Side-chain replacements in a nanobody against a putative stress protein

The target is a putative stress protein (general stress protein 26) from Cyclobacteriaceae.

Target sequence: MLFHEQESLSEIFHSVRHELHRGALDHKHPFRYIALATQTEEDLDLRYVVLREVDDDLNFYIFSDSRTRKVFHANTNPKVAVLLYHPNKKIQIRVKGQATVHQRDDLSTKMWTRVQGDGKKAYNPRVAPGSRIAHPEEAHQWPETMDDENFTVIKISPNHIDALQLNAQEHLRVEFSKNNDDWEMNWIAP

Starting nanobody, numbered sequentially along the chain: QVQLQESGGGLEQPGGSLRLSCATSGVLFGFNRLGWYRQAPGKQRELVATFVGKDMAVYADFVEGRFTISRDNAKNTVYLQMNGLRPEDTAVYYCHARDLLDLPPPQDLYWGQGTQVTVSS

Co-folded model of the target and the binder:
């Protein structure tokens, strides 16, 4: 279990923040792969992404190719949702927030230094991700020199966090809502 | 330039204690992350404990309350107090730091050279 009903909401928020940070710090943590929902007025999409960083303000950072649907969605409508699940602690975390897209700016340039070796291939395929191809080998083409031209950082700034902890006898649910740089905290019905 | 220098490693018996130190040449509280990773022979480097931001310490599950991260702002030094040592804690322990994300490139991650911890079986 991640938290107990005898703890204060502040202690519970500390535990939730602790686990969110572990998702970015520990490659084997269940929060390493998170489900990201993106949208436009005409489209809704969902996929797993890798949680690359969580900062002190709880912003989430993920990497993408600029030519993907998630980047197009985030540029068009910044409202996003994230779903995280810890199977051993039996906790679901739902996050709502705003996405910003960073390409060839200070943030993306700094984070490009983290992409090492063959990892750069993920952001340098000659054929844009999602394109229709006749045969799989058509997508196995990379330039001789890898660069950050298509490298994109999506920063997700949370405004609402909903944590549901499952227990055979008692489920616990809490919400954290951002208001003017402060987090309001409430127990809510499971 | 940020430099990280570990010390305090050594040989210890199971159940024993060690205190690792990492002296930094930079301002400790200007980092998003400041803490400790370890790497055993033939294994991937893994999180032990780190400060994230100003007020939170994050620990790996295997720590199980045995290790405590702390810092002394006046000395620009971060510590790892290691109690209840086990043979599986044998590894090279690395200090690491991460720049604030709003700082200009290219600086991002810093690693020390490592200090060996060996716990006899």
């Amino acid at each position: 279990m991640l938290f107990h009903e005898q703890e204060s909401l502040s202690e519970i928020f500390h535990s939730v923040r602790h686990e969110l940070h572990r998702g970015a710090l520990d490659h084997k943590h269940p929060f390493r792969y998170i489900a990201l929902a993106t949208q436009t007025e005409e489209d809704l999409d969902l996929r797993y992404v890798v949680l690359r960083e969580v900062d002190d303000d709880l912003n989430f950072y993920i990497f993408s190719d600029s030519r993907t649907r998630k980047v197009f969605h985030a540029n068009t409508n910044p409202k996003v949702a994230v779903l995280l699940y810890h199977p051993n602690k039996k906790i679901q975390i739902r996050v709502k927030g705003q996405a910003t897209v960073h390409q060839r700016d200070d943030l993306s340039t700094k984070m490009w230094t983290r992409v090492q070796g063959d990892g750069k291939k993920a952001y340098n395929p000659r054929v844009a991700p999602g394109s229709r191809i006749a045969h799989p080998e058509e997508a196995h083409q990379w330039p001789e020199t890898m660069d950050d031209e298509n490298f994109t950082v999506i920063k997700i700034s949370p405004n609402h966090i909903d944590a549901l902890q499952l227990n055979a006898q008692e489920h616990l649910r809490v919400e954290f809502s951002k208001n003017n740089d402060d987090w309001e905290m409430n127990w809510i019905a499971p | 330039q940020v430099q990280l220098q570990e010390s305090g490693g050594g040989l210890e018996q199971p159940g024993g204690s060690l205190r690792l130190s990492c002296a930094t040449s930079g301002v400790l509280f200007g980092f998003n992350r400041l803490g400790w990773y370890r790497q055993a022979p033939g294994k991937q480097r893994e999180l032990v404990a780190t400060f994230v931001g100003k007020d939170m310490a994050v620990y790996a599950d295997f720590v199980e309350g045995r290790f405590t991260i702390s810092r002394d702002n006046a000395k620009n030094t971060v510590y790892l107090q290691m109690n209840g040592l086990r043979p599986e804690d044998t590894a090279v322990y690395y200090c690491h730091a991460r720049d604030l994300l709003d700082l200009p490139p290219p600086q991002d991650l810093y690693w020390g050279q490592g200090t060996q911890v060996t716990v006899s079986s």

Binding was never measured, and all structures and outcomes described here are computed predictions.

If Ala57→Arg/Leu101→Ser is made, the binder is predicted to bind the target less well. In CDR2, arginine at 57 only grazes the target's His18, as alanine does. In CDR3, Leu101 rests against the target's Tyr61, whereas serine merely brushes Lys110, and the binder's Leu103 loses its backbone hydrogen bond to that lysine. Giving up a hydrophobic contact is the likelier cost, although the two replacements are not tested separately.

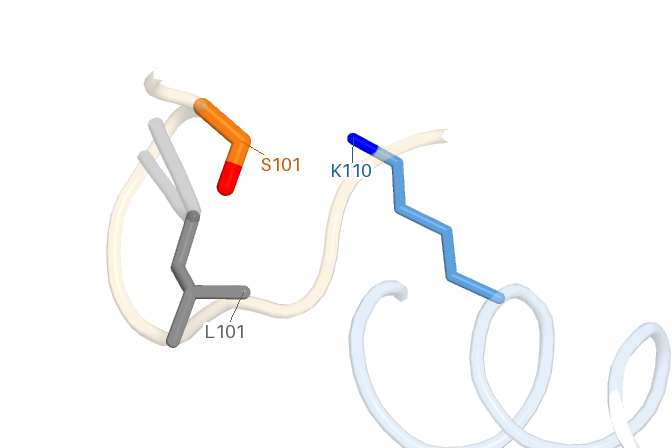
Leu101→Ser near the target's Lys110, with the old binder overlaid on the new pose, the old side chain gray, the new one orange and target residues blue. The close-ups each come from a single predicted structure, whose polar contacts are dashed; only those that persist from model to model count as bonds in the text.

The predicted effect of Arg33→Leu/Pro106→Ala is that binding stays about the same. Arg33, in CDR1, packs against the target's Leu25 and forms a salt bridge with its Glu53, but lies near the like charge of its Arg114. Leucine keeps only the packing, so the lost attraction may be offset by relief from repulsion. In CDR3, Ala106 gives up a marginal contact with the target's Thr113, while the binder's Asp99 and Leu100 gain contacts. The starting design remains the running best.

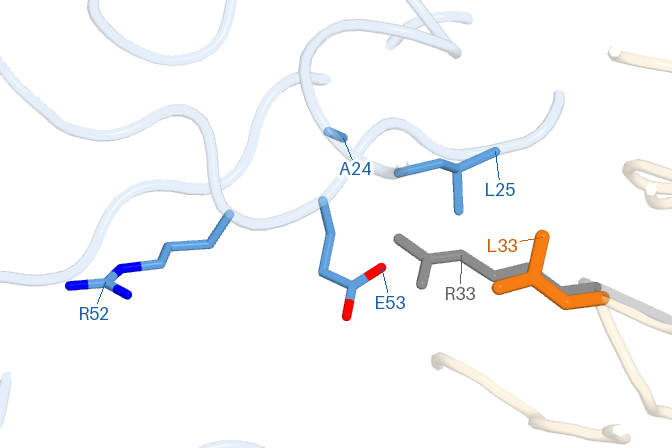
Arg33→Leu beside the target's Leu25 and Glu53.

With Leu103→Arg, the modelled binder holds the target about as tightly as the running best. This CDR3 residue hydrogen-bonds to the target's Lys110 through its backbone, which arginine does just as leucine does. The side chain appears to matter little, and the replacement is not kept.

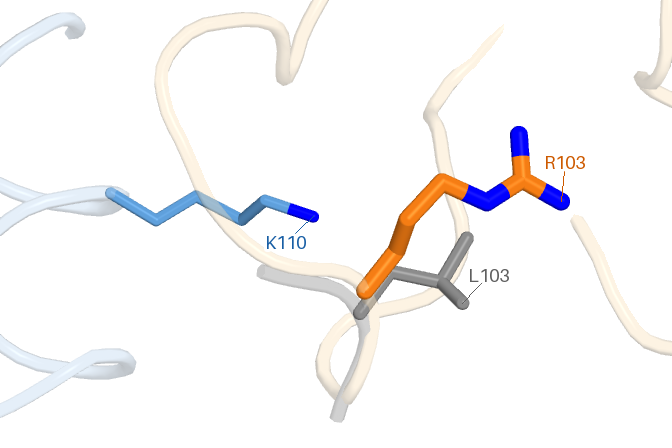
Leu103→Arg beside the target's Lys110.

Following Arg33→Lys/Asp108→Glu, the binder is expected to bind more tightly. Lys33 preserves the contacts with the target's Leu25 and Glu53, adds a hydrogen bond to the backbone of Val54, and no longer crowds Arg114. The binder's Asn32 also gains a hydrogen bond to that glutamate. In CDR3, Glu108 loses aspartate's packing on the target's Lys110 and salt bridge with Arg114. The contacts thus point to lysine as the source of the gain, but both replacements enter the running best.

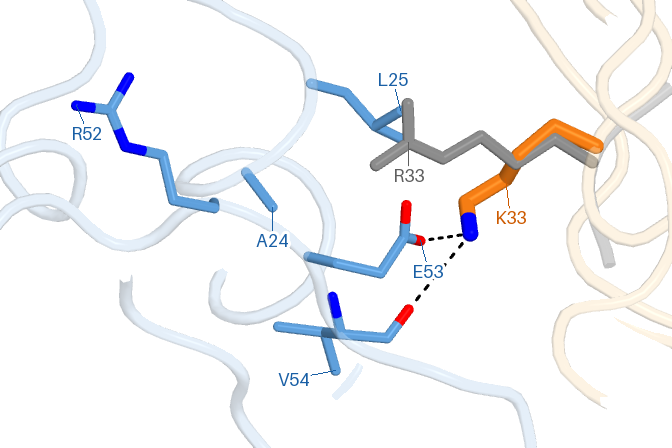
Arg33→Lys among the target's Leu25, Glu53 and Val54.

If Gly53→Arg/Arg98→Tyr is made, predicted binding weakens. In CDR2, where glycine hardly reaches the target's Asp56, arginine forms a salt bridge with it but also approaches the positive Arg17. In CDR3, Tyr98 packs against and hydrogen-bonds to the target's Arg114, at the price of Arg98's salt bridge with the target's Glu53. The binder's Asp99 also loses a salt bridge with Lys110. These electrostatic costs plausibly outweigh the new contacts.

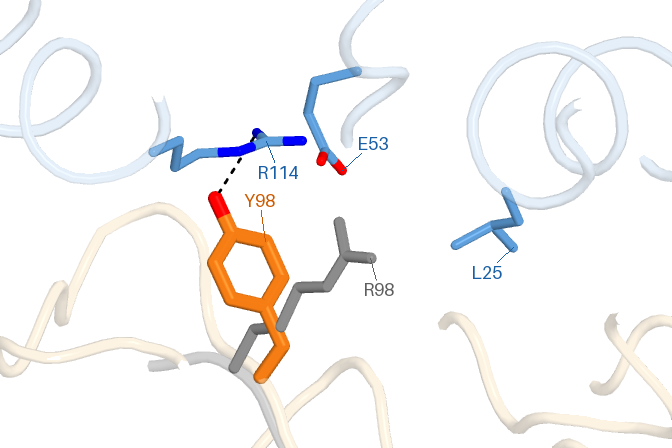
Arg98→Tyr near the target's Leu25, Glu53 and Arg114.

The predicted effect of Gly53→Glu/Glu108→Asp is stronger binding. The binder's new Glu53 forms a salt bridge with the target's Arg17, hydrogen-bonds to His21, packs against His21 and Asp56, and makes a backbone hydrogen bond to Asp56. An acid here seems to complement the charge that arginine opposed. Restoring Asp108 recovers the packing on the target's Lys110 and the bridge to Arg114, so either replacement may contribute. This mutant becomes the running best, differing from the start only by Lys33 and Glu53.

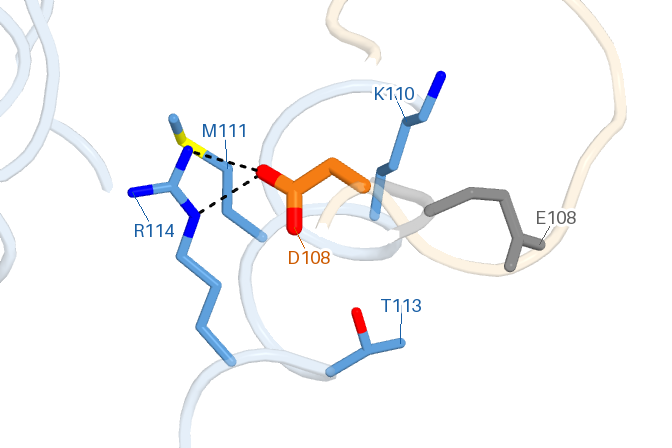
Glu108→Asp beside the target's Lys110 and Arg114, with the old binder overlaid on the new pose.

Asn32→Met gives a binder predicted to be looser than the running best. Neither side chain at this CDR1 position touches the target steadily in this background, so the effect seems indirect. The neighboring Lys33 abandons its bonds to the target's Glu53 and Val54 and pairs with Asp56 instead, while the binder's Val58 leaves Arg22. New packing by the binder's Leu101 apparently does not compensate.

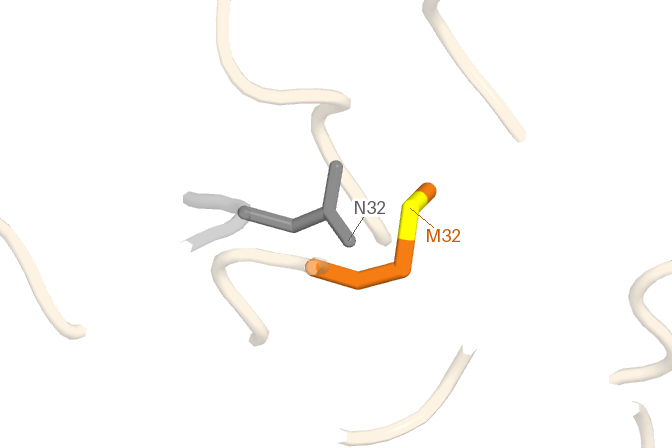
Asn32→Met, with no target residue close enough to be drawn.

Following Arg98→Gln/Leu101→Glu, the binder is expected to bind much less tightly. Gln98 reduces the salt bridge with the target's Glu53 to a hydrogen bond and gives up packing on Leu25. Glu101 makes no steady contact, whereas leucine has a backbone hydrogen bond to the target's Lys110. The binder's Asp99 and Asp108 also lose contacts with that lysine, suggesting that much of CDR3 loosens.

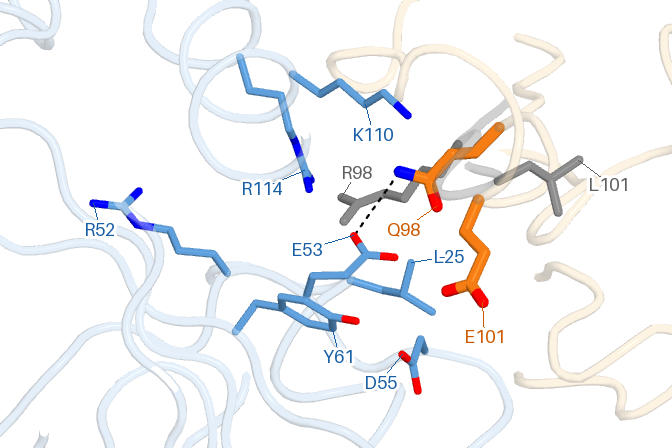
Arg98→Gln/Leu101→Glu near the target's Leu25, Glu53, Tyr61, Lys110 and Arg114.

If Lys54→Glu/Asp99→Ser is made, the binder is predicted to bind far worse. Lys54, in CDR2, only skims the target's Asp56, and Asp99 has a backbone hydrogen bond to the target's Lys110. Neither new residue holds a steady contact, and the binder shifts on the target. Both replacements remove a charge complementary to a nearby target residue, which may matter, but the small contacts lost do not by themselves explain so large a decline.

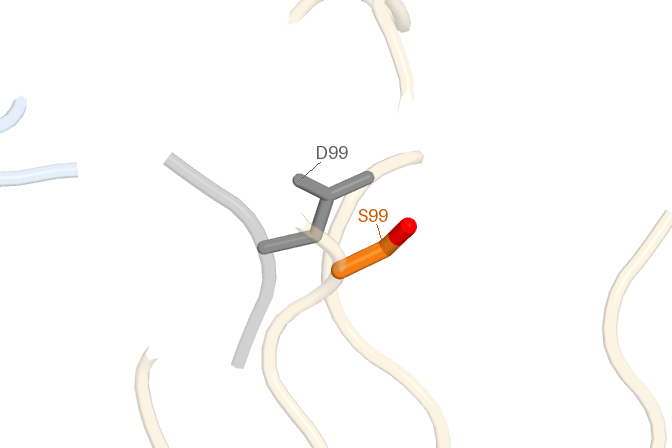
Asp99→Ser, with the old binder overlaid on the new pose and no target residue close enough to be drawn.

The expected effect of Glu53→Ile/Arg98→Glu in the binder is that binding gets much weaker. Ile53 still packs against the target's Asp56 but cannot form polar bonds with Arg17 or His21. Glu98 gains a salt bridge with the target's Arg114, yet now faces the like charge of the target's Glu53. Hydrogen bonds from the binder's Lys33, Tyr37 and Gln44 disappear too. Although position 98 lies between opposite charges, pairing with the acid seems the better choice.

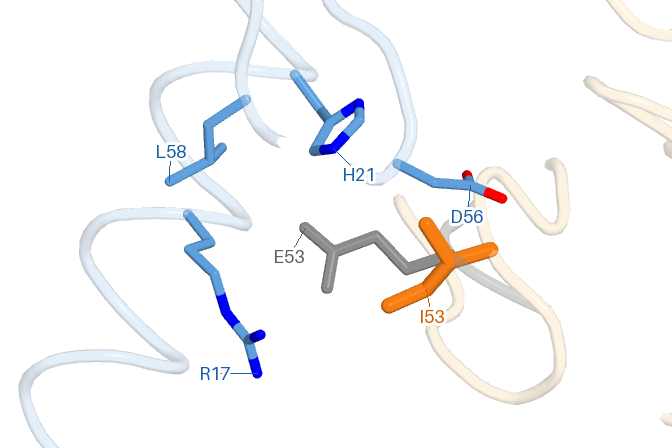
The binder's Glu53→Ile near the target's Arg17, His21 and Asp56.

With Glu53→Thr/Tyr59→Phe, the modelled binder is looser than the running best. Threonine keeps only the packing on the target's Asp56, being uncharged and probably too short to bond with Arg17 and His21. In CDR2, Phe59 retains the backbone hydrogen bond to the target's His18 but loses the one to Arg22. Position 98 is unchanged here, which strengthens the case that the binder's glutamate matters, though phenylalanine may share the cost.

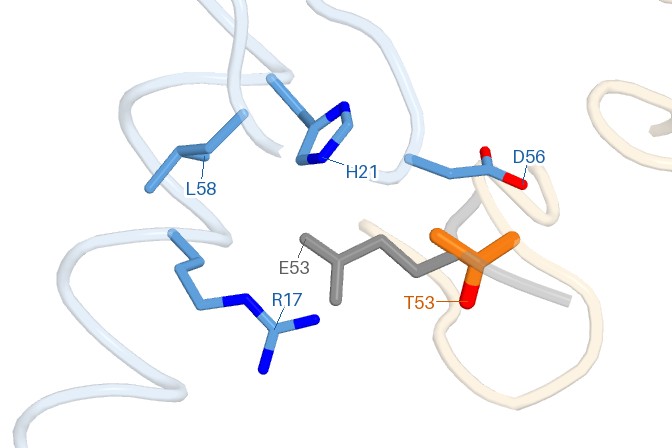
The binder's Glu53→Thr near the target's Arg17, His21 and Asp56.

Following Val52→Ser/Gln107→Asn, the binder is expected to bind far less tightly. Val52, in CDR2, packs against the target's His21, while serine hydrogen-bonds to Asp56 instead. The binder's adjacent Glu53 loses its hold on Arg17 and His21 and lies near the like charge of Asp56. In CDR3, the shorter Asn107 gives up most of the contact with the target's Thr113. Valine may therefore help to position the glutamate as well as supplying packing of its own.

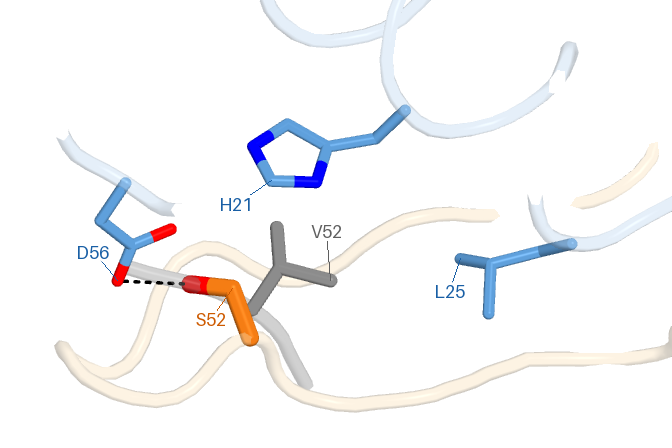
Val52→Ser near the target's His21, Leu25 and Asp56.

If Leu100→His is made, the binder is predicted to bind better. Leucine at this CDR3 position lies against the target's Glu53, whereas His100 makes a backbone hydrogen bond to Lys110 as the binder's Asp99 loses its own. The binder's Leu101 gains packing on the target's Tyr61 and Met111, and its Asn32 gains a hydrogen bond to Asp56. The benefit probably comes from a better-seated loop rather than a direct histidine side-chain bond. His100 joins the running best.

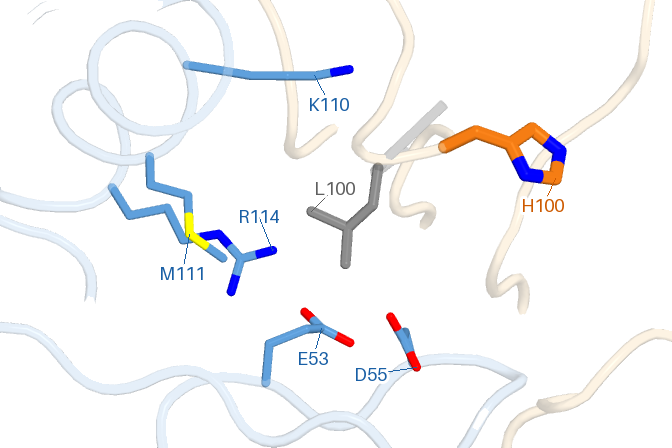
Leu100→His near the target's Glu53, Lys110, Met111 and Arg114.

The predicted effect of Leu109→Tyr is weaker binding. Both side chains at this CDR3 position pack against the target's Arg114, and tyrosine adds a hydrogen bond to Gln116, but the binder's Arg98 loses its packing on Leu25. The larger ring may disturb the loop, although the contacts give no firm explanation.

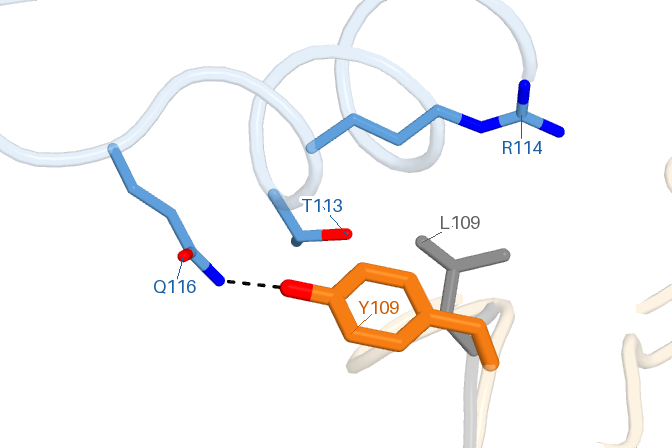
Leu109→Tyr beside the target's Arg114 and Gln116.

Glu53→Lys/Arg98→Val yields a binder predicted to be much looser than the running best. Lys53 puts a positive charge beside the target's Arg17 and loses the contacts with His21. Val98 scarcely reaches the target's Glu53 or Arg114. Two salt bridges are thus removed together, and extra packing by the binder's Thr50 and Val58 apparently cannot replace them.

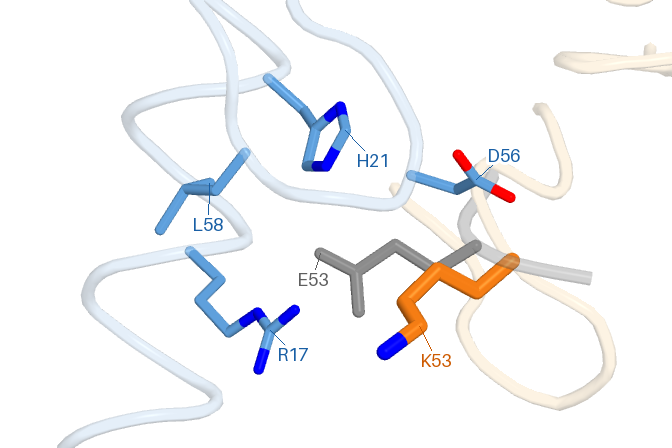
The binder's Glu53→Lys near the target's Arg17, His21 and Asp56.

The best design overall carries Arg33→Lys/Gly53→Glu/Leu100→His. It is predicted to bind far better than the starting nanobody, with a confidently modelled interface.

Final sequence: QVQLQESGGGLEQPGGSLRLSCATSGVLFGFNKLGWYRQAPGKQRELVATFVEKDMAVYADFVEGRFTISRDNAKNTVYLQMNGLRPEDTAVYYCHARDHLDLPPPQDLYWGQGTQVTVSS

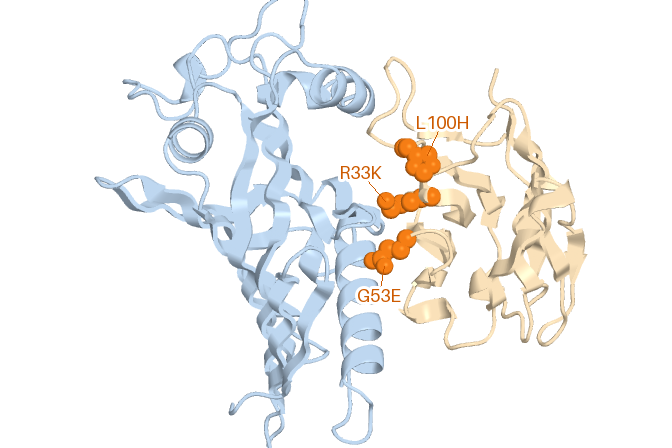
The final complex, with the target pale blue, the binder pale orange and the side chains that differ from the start as orange spheres.

The predictions favor a binder that matches the target's alternating charges. Along the target helix bearing Arg17 and His21, they favor glutamate at binder position 53 and hydrophobic packing from Val52, with Met56 and Val58 covering the neighboring surface. At the target's Glu53 and Leu25, they favor Lys33 and Arg98. Every mutant lacking Arg98 fares worse, although each also carries a second replacement. Against the target's Lys110 and Arg114, they favor aspartates at 99 and 108, histidine at 100 and leucine at 109, with a hydrophobic Leu101 reaching Tyr61, Leu107 and Met111. Binder position 103 contributes through its backbone and tolerates arginine.

The predictions argue against a positive charge facing the target's Arg17, an acid facing its Glu53, polar residues at binder positions 52 and 101, and added bulk such as methionine at 32 or tyrosine at 109. A new hydrogen bond or salt bridge offers little expected benefit when it displaces the contacts around it.